# Side-chain swaps in a nanobody against a nucleoside 2-deoxyribosyltransferase

The target, nucleoside 2-deoxyribosyltransferase from Chloroflexota: MSKIIKAREPFEEGFSVFLSGSVAGHDWRAGLVKRLKDRDIIFLDPRSDDYSSLKMTADDPTFREQVEWEGNGLEQASLIAMYFNHDSAAPITLLEFGLFARSGRLIVRCPKEYKYKAHVDVLCSRFGIEQVGTLDELASSILTRYSKTGRK

The starting binder, a nanobody (VHH): QVQLVESGGGLVQAGGSLRLSCAASGSIFSILYMGWYRQAPGKERELVAAILNNGSTNYADSVKGRFTISRDNAKNTVYLQMNSLKPEDTAVYYCNFDVLRPRGGLLKLDEYWGKGTPVTVSS

The two are predicted to dock like this:
């Protein structure tokens, strides 16, 4: 069975997927987890119930803990599922894309209507990053990689 | 489209060696996974050895120390060097690749299987 680790919760060992992307709109994260629920996959979900109440400054301890947790999760995750949405500029998602483009761990879903689709496409080609078109394809790609990482 | 072609199978006496090859042709950006599987009559297909694009390898316990997997990325080819062969190694051997392919300006991951190459180890 899959497990969800939320923002600022302790990390655990195992095959993990960091859920990077828009927090607005449809809950693509819940959809992805549901598709993969019968696998021993750890989902790292940067959302938190109190996110809208965080004081977004570098000297606020809770905000700093949030950003550090996100960074640590991206560094240690087995895969990074990166989900762009057409109605969001997603500047933090783009920042994470740039920081981890060379990691070999990104799978990107970027719809044709996304404002910066062309930049994402060119850089995905440059860095050998798989792109998928749907949540089903994202789940299928994650499953393929999960099954092939020595876990059988 | 991508096509996989195995070669190198055949009949060999116990204690002997064979080298299997599997080459991919077609529209290929890179290959993330190259694996060898085998299926003996009446048995389920099992993993023999695999190699990832980062060089990590995985071997079935029954072949560790006897079989060596390697890859040549310039030729899109995987090899399986099989030494100290035993009658229980008799099976049809299949290659399996996960391939990143250019498609519509994007890279898509697809899985491909070879048709199989039989290996018979006589006692």
């Amino acid at each position: 069975m899959s497990k969800i680790i939320k923002a600022r919760e302790p990390f655990e060992e195992g095959f993990s997927v960091f859920l990077s992307g828009s927090v607005a709109g449809h809950d693509w994260r819940a959809g992805l987890v549901k598709r993969l629920k019968d696998r021993d996959i750890i989902f790292l979900d940067p959302r938190s119930d109190d996110y809208s109440s965080l004081k977004m400054t570098a000297d606020d301890p809770t905000f700093r803990e949030q950003v550090e947790w996100e960074g640590n999760g991206l560094e240690q995750a087995s895969l990074i599922a990166m989900y762009f949405n057409h109605d969001s500029a997603a500047p933090i998602t783009l920042l994470e894309f740039g920081l981890f483009a060379r990691s070999g761990r990104l799978i990107v879903r970027c719809p044709k209507e996304y404002k910066y689709k062309a930049h994402v496409d060119v850089l995905c080609s440059r860095f050998g990053i798989e792109q998928v078109g749907t949540l089903d394809e994202l789940a299928s790609s994650i499953l393929t990689r999960y099954s092939k990482t020595g876990r059988k | 489209q991508v096509q996989l072609v195995e070669s190198g199978g055949g009949l060999v006496q116990a204690g002997g060696s064979l080298r299997l090859s599997c080459a991919a042709s077609g529209s290929i950006f890179s290959i993330l996974y190259m694996g060898w599987y085998r299926q003996a009559p009446g048995k389920e297909r099992e993993l023999v050895a695999a190699i990832l694009n980062n060089g990590s390898t995985n071997y079935a316990d029954s072949v560790k120390g006897r079989f060596t997997i390697s890859r040549d990325n310039a030729k899109n080819t995987v090899y399986l060097q099989m030494n100290s062969l035993k009658p229980e190694d008799t099976a049809v051997y299949y290659c399996n690749f996960d391939v990143l392919r250019p498609r519509g300006g994007l890279l898509k991951l697809d899985e491909y299987w070879g048709k199989g190459t039989p290996v018979t180890v006589s006692s």

The site lies near the target's C-terminus, where a loop carrying Gly128, Glu130 and Gln131 runs between helices bearing Asp121 and Lys148. The nanobody starts out meeting it mostly through CDR3, its third binding loop. Numbering is sequential along each chain and follows no antibody scheme. Every structure and binding outcome here is computed rather than measured.

## Trial 1: Leu52 to Phe, Asn58 to Tyr

In CDR2, Leu52 only grazes target Lys148, and Asn58 grazes target Gly150. What happens with phenylalanine in place of Leu52 and tyrosine in place of Asn58?

Predicted affinity increases, and both swaps enter the running best. Phe52 rests against target Lys148, while Tyr58 still only skims Gly150. A broad ring plausibly suits the lysine's hydrocarbon stem, though neither swap is tested alone.

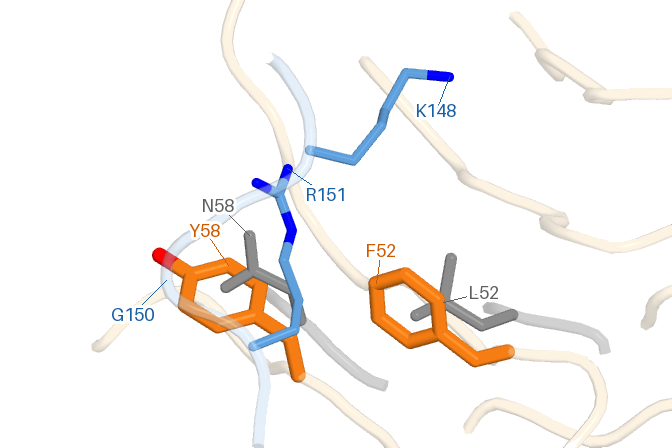
Phenylalanine in place of Leu52 and tyrosine in place of Asn58, with old side chains gray, new ones orange, and target Lys148, Gly150 and Arg151 blue. These views use one predicted model apiece and draw its polar contacts as dashes; some don't hold up in repeat predictions, and the text doesn't count them.

## Trial 2: Phe52 to Tyr, Tyr58 to Lys

With those rings beside target Lys148 and Gly150, how does the binder fare with tyrosine in place of Phe52 and lysine in place of Tyr58?

The pair is predicted to impair binding severely, and no reliable pose emerges. Burying a hydroxyl could be costly, as could adding positive charge near the target's basic tail.

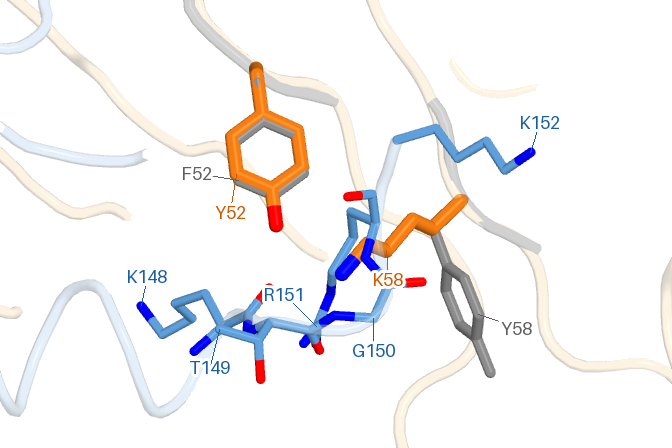
Tyr52 and Lys58 overlaid on the earlier pose, near target Lys148, Gly150 and Arg151.

## Trial 3: Ser56 to Asp, Leu109 to Trp

Ser56 in CDR2 has no lasting partner, whereas Leu109 in CDR3 lies against target Glu130 and Arg145. What follows from aspartate in place of Ser56 and tryptophan in place of Leu109?

Predicted affinity decreases sharply, and the nanobody cannot be placed with confidence. Tryptophan may be too bulky for the leucine's space, although the new charge could also matter.

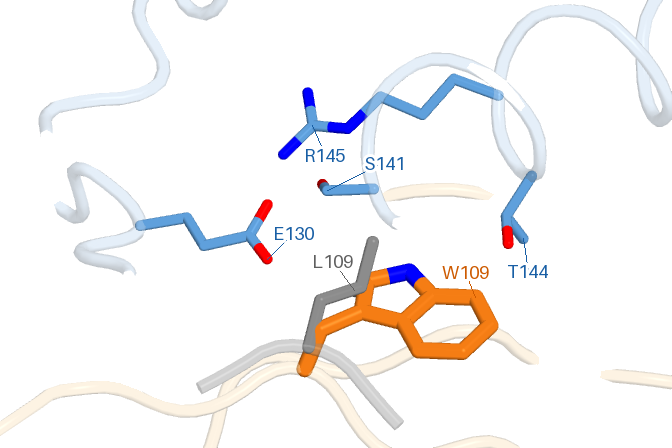
Tryptophan in place of Leu109, with target Glu130, Thr144 and Arg145.

## Trial 4: Asn96 to Tyr, Gly105 to Ala

Within CDR3, Asn96 hydrogen-bonds to target Lys148 and Gly105 brushes target Ser125. What do tyrosine in place of Asn96 and alanine in place of Gly105 do?

Together they are predicted to impair binding greatly, leaving the pose uncertain. A large ring may disrupt the bond to the lysine, and alanine may restrict a backbone shape that glycine allows.

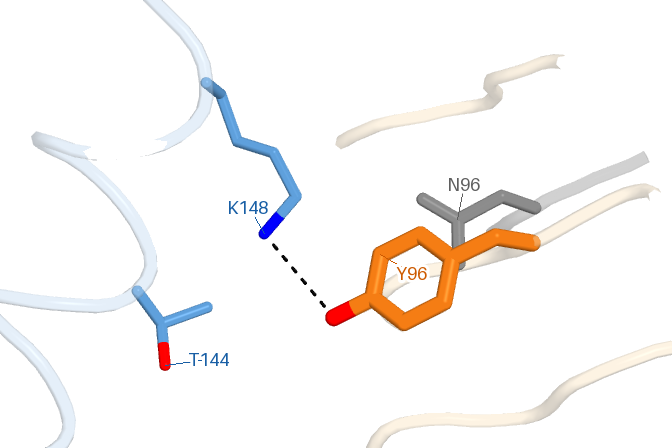
Tyrosine in place of Asn96, with target Thr144 and Lys148.

## Trial 5: Tyr58 to Gln, Leu109 to Ile

Tyr58 skims target Gly150, and Leu109 meets target Glu130 and Arg145. What is the effect of glutamine in place of Tyr58 and isoleucine in place of Leu109?

There is a large decrease in predicted affinity, with no dependable structure to explain it. Isoleucine branches closer to the backbone than leucine and might fit poorly, or the lost ring might matter more than its light contact suggests.

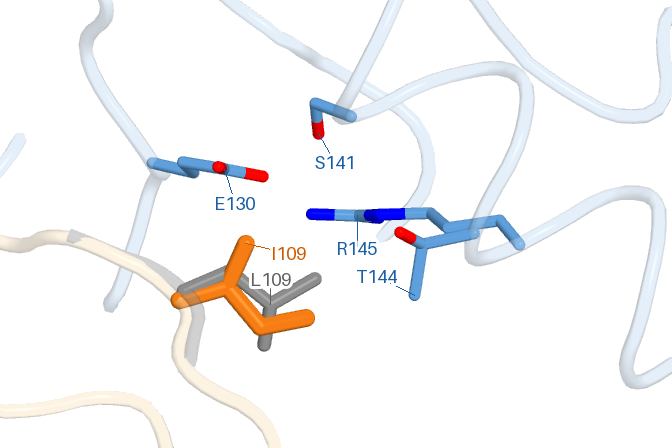
Isoleucine in place of Leu109, with target Glu130, Thr144 and Arg145.

## Trial 6: Leu32 to Tyr, Tyr33 to Lys

In CDR1, Leu32 just reaches target Arg145, and Tyr33 leans on target Lys148. What comes of tyrosine in place of Leu32 and lysine in place of Tyr33?

Predicted affinity decreases steeply, and the complex has no trustworthy arrangement. One possible cause is repulsion between the new lysine and target Lys148.

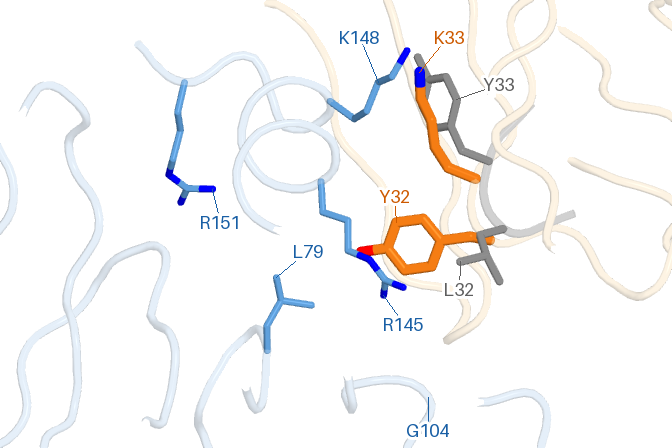
Tyr32 and Lys33 in the binder, with target Arg145, Lys148 and Arg151.

## Trial 7: Tyr33 to Ile, Glu111 to Asn

Target Lys148 touches Tyr33 and forms a salt bridge with Glu111 of CDR3. How does the design respond to isoleucine in place of Tyr33 and asparagine in place of Glu111?

These swaps are predicted to improve binding greatly, and both join the running best. Ile33 keeps the contact with target Lys148, which Asn111 hardly reaches. Binder Leu32, Leu47 and Phe52 gain packing against target Arg145, Lys148 and Thr149 respectively, while Leu109 loses its contact with Arg145. The smaller nonpolar isoleucine may let the helix settle closer, outweighing the lost salt bridge, but the swaps cannot be credited separately.

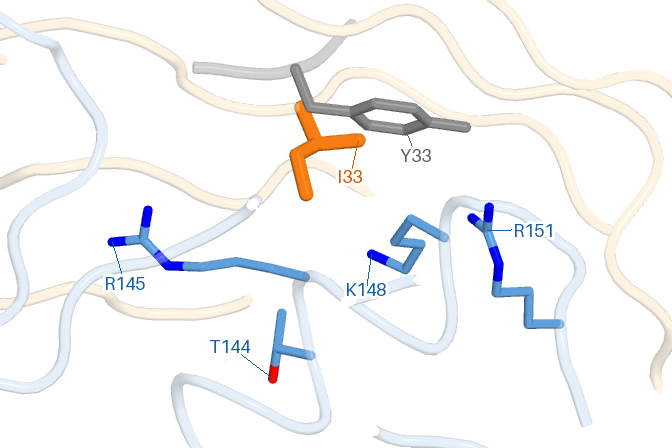
Isoleucine in place of Tyr33, with target Thr144, Arg145 and Lys148.

## Trial 8: Ile33 to Thr

Ile33 now lies against target Lys148. What happens with threonine in place of Ile33?

Predicted affinity decreases greatly. The pose shifts, and Thr33 finds no stable partner. Binder Leu32 and Phe52 lose their packing on target Arg145 and Thr149, and the Gly105 backbone loses a hydrogen bond to target Ser125. Threonine is branched like isoleucine but probably offers too little nonpolar surface.

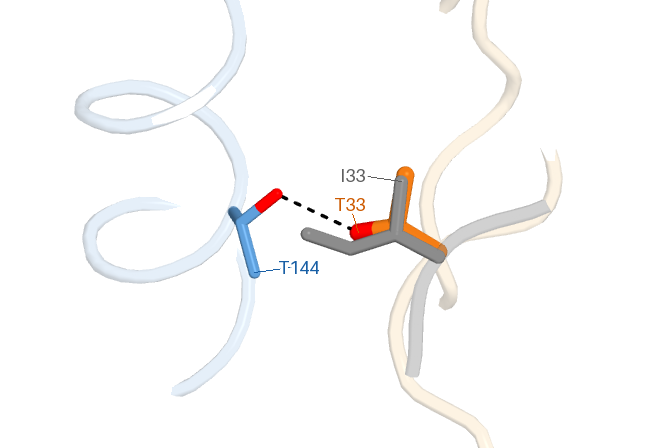
Threonine in place of Ile33 near target Thr144, with the old binder laid onto the new pose.

## Trial 9: Leu106 to Met

In the running best, Leu106 of CDR3 sits against target Asp121 and Gln131. What does methionine in place of Leu106 do?

The swap is predicted to improve binding and is carried forward. Met106 packs against target Gln131 alone, and the bond from binder Gly105 to target Ser125 disappears. These contacts do not explain the gain, though a flexible, unbranched chain may fit with less strain.

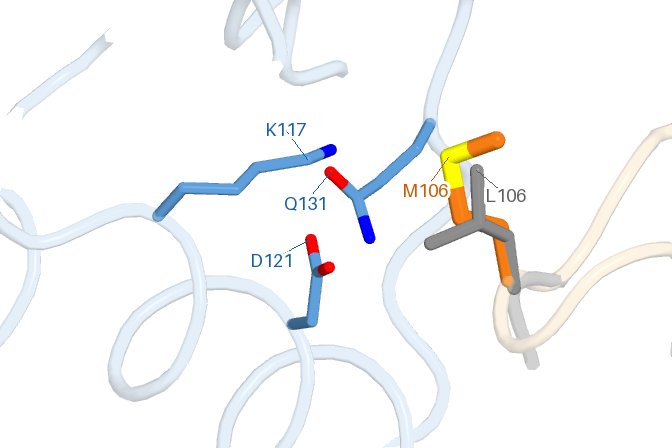
Methionine in place of Leu106, with target Lys117, Asp121 and Gln131.

## Trial 10: Leu32 to Gln, Asn96 to Leu

Leu32 rests on target Arg145, and Asn96 hydrogen-bonds to target Lys148. What results from glutamine in place of Leu32 and leucine in place of Asn96?

Predicted affinity decreases, so the running best stands. Both new residues only brush those partners, although Leu109 gains contact with target Thr144. Leucine's side chain cannot accept a hydrogen bond from lysine, a plausible cost, but this trial alone cannot separate the swaps.

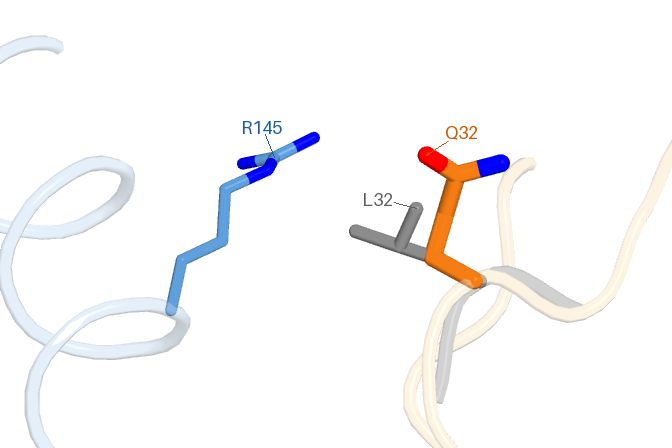
Glutamine in place of Leu32, with target Arg145.

## Trial 11: Met106 to Leu, Asn111 to Tyr

Met106 contacts target Gln131, while Asn111 scarcely meets target Lys148. What about leucine in place of Met106 and tyrosine in place of Asn111?

The combination is predicted to impair binding substantially. Yet Leu106 touches both target Asp121 and Gln131, and Tyr111 packs against and hydrogen-bonds to target Thr144, so the contacts leave the loss unexplained. Undoing the methionine swap probably accounts for part of it, and the bulky tyrosine may add to it.

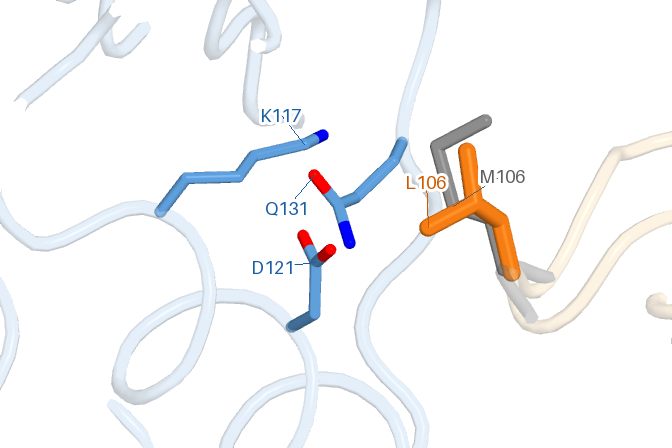
Leucine in place of Met106, with target Lys117, Asp121 and Gln131.

## Trial 12: Asp98 to Ile

Asp98 in CDR3 forms a salt bridge with target Lys148. How does isoleucine in place of Asp98 fare?

Predicted affinity decreases drastically, and no convincing pose remains. The likely reason is that the lysine's charged tip, in largely nonpolar surroundings, loses its negative partner.

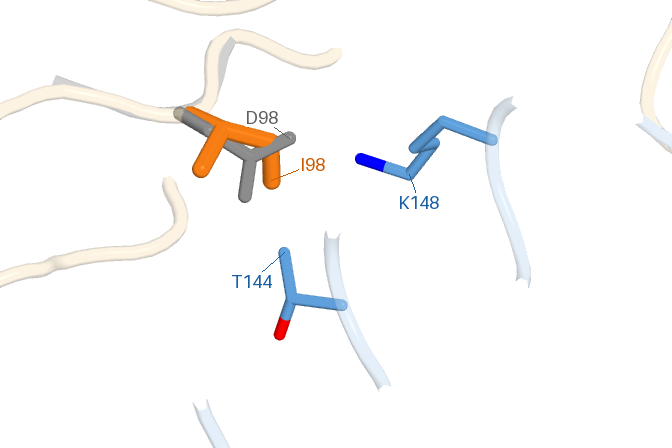
Isoleucine in place of Asp98, overlaid on the earlier pose with target Thr144 and Lys148.

## Trial 13: Phe29 to Trp, Asn96 to Pro

Phe29 in CDR1 covers target Gly128, and Asn96 bonds to target Lys148. What follows from tryptophan in place of Phe29 and proline in place of Asn96?

A large decrease in predicted affinity results. Trp29 merely grazes target Ser125 and Gly128, and Pro96 has no consistent contact. Binder Leu32 loses its packing on target Arg145, and Lys108 its hydrogen bond to the target Gln131 backbone. The larger ring may sit poorly, while proline removes an amide and may distort the base of CDR3.

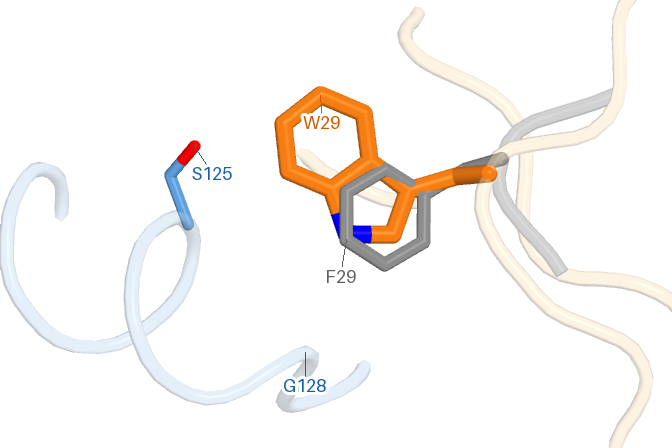
Tryptophan in place of Phe29, with target Ser125 and Gly128.

## Trial 14: Leu32 to Gln

Leu32 still lies along target Arg145. What does glutamine in place of Leu32 do by itself?

Predicted affinity is essentially unchanged, and the running best keeps leucine. Gln32 makes only glancing contact with the arginine, so that packing appears dispensable. This points to leucine in place of Asn96 as the main cost in trial 10.

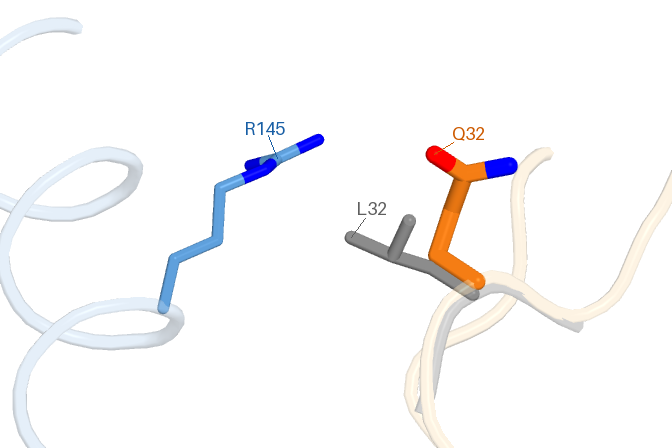
Glutamine in place of Leu32, beside target Arg145.

## Trial 15: Asp98 to Tyr

Asp98 remains paired with the charge of target Lys148. What happens with tyrosine in place of Asp98?

It is predicted to impair binding severely. Tyr98 settles against target Thr144, and framework Tyr37 gains a hydrogen bond to target Lys148, but binder Asn96 and Lys108 lose theirs to target Lys148 and Gln131. As with isoleucine, a neutral residue seems unable to replace the salt bridge.

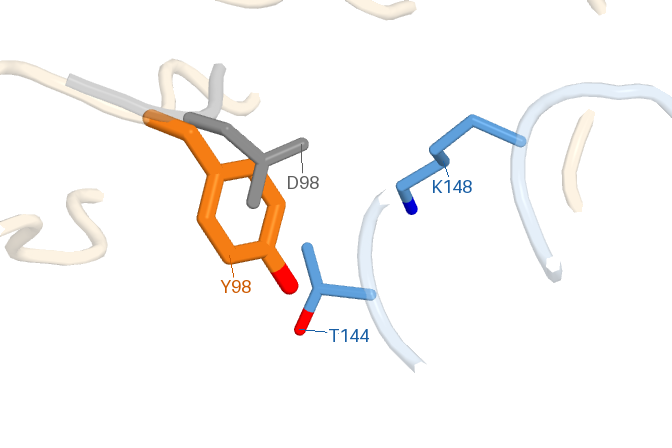
Tyrosine in place of Asp98, with target Thr144 and Lys148.

## Trial 16: Leu107 to Ile, Lys108 to Pro

In CDR3, Leu107 covers target Gly128 and pairs backbone to backbone with target Gln131. Lys108 hydrogen-bonds to that same backbone and forms a salt bridge with target Glu137. What comes of isoleucine in place of Leu107 and proline in place of Lys108?

Predicted affinity decreases sharply, with no credible placement of the binder. Proline removes the charge and constrains the backbone, and either swap could upset the pairing with the target loop.

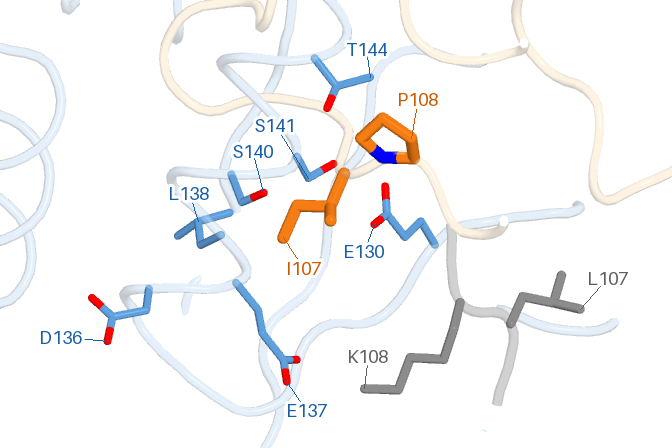
Ile107 and Pro108 overlaid on the earlier pose, near target Glu130, Glu137 and Ser141.

## The resulting design

The overall best comes from trial 9: QVQLVESGGGLVQAGGSLRLSCAASGSIFSILIMGWYRQAPGKERELVAAIFNNGSTYYADSVKGRFTISRDNAKNTVYLQMNSLKPEDTAVYYCNFDVLRPRGGMLKLDNYWGKGTPVTVSS

It carries Ile33, Phe52, Tyr58, Met106 and Asn111. Its interface is confidently modelled, and its predicted affinity is far above the starting design's.

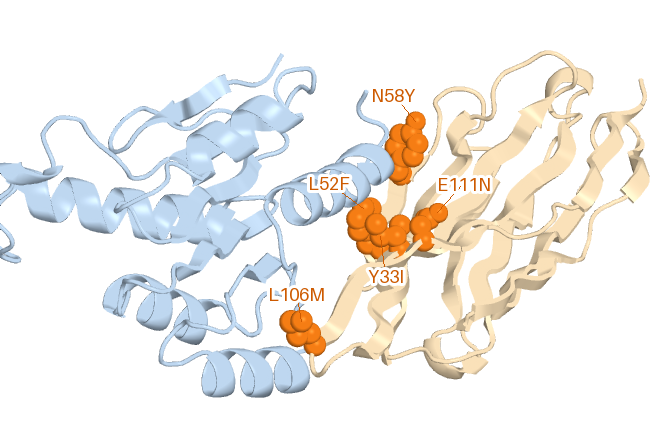
The final complex, with the target pale blue, the binder pale orange and side chains that differ from the start as orange spheres.

## What this target wants from a binder

The predictions favor enclosing target Lys148 in two kinds of chemistry. Binder Ile33, Tyr37, Leu47 and Phe52 supply nonpolar and aromatic packing, while acidic Asp98 and the small amide of Asn96 meet its charge. Nearby, the rings of Phe52 and Tyr58 together cover target Thr149 and Gly150.

Along the target loop, they favor hydrophobic side chains: binder Phe29 and Leu107 on Gly128, Leu100 and Leu109 on Glu130, and methionine rather than leucine at position 106 on Gln131. The backbone bond from Leu107 and the salt bridge from Lys108 to target Glu137 complete this edge.

The clearest things to avoid are a neutral residue at binder position 98, a small polar one at 33, and loss of the amide at 96. Replacing Leu107, Lys108 or Leu109 also looks risky, though that evidence comes from paired swaps, whereas position 32 tolerates glutamine. Extra contacts alone do not guarantee higher predicted affinity.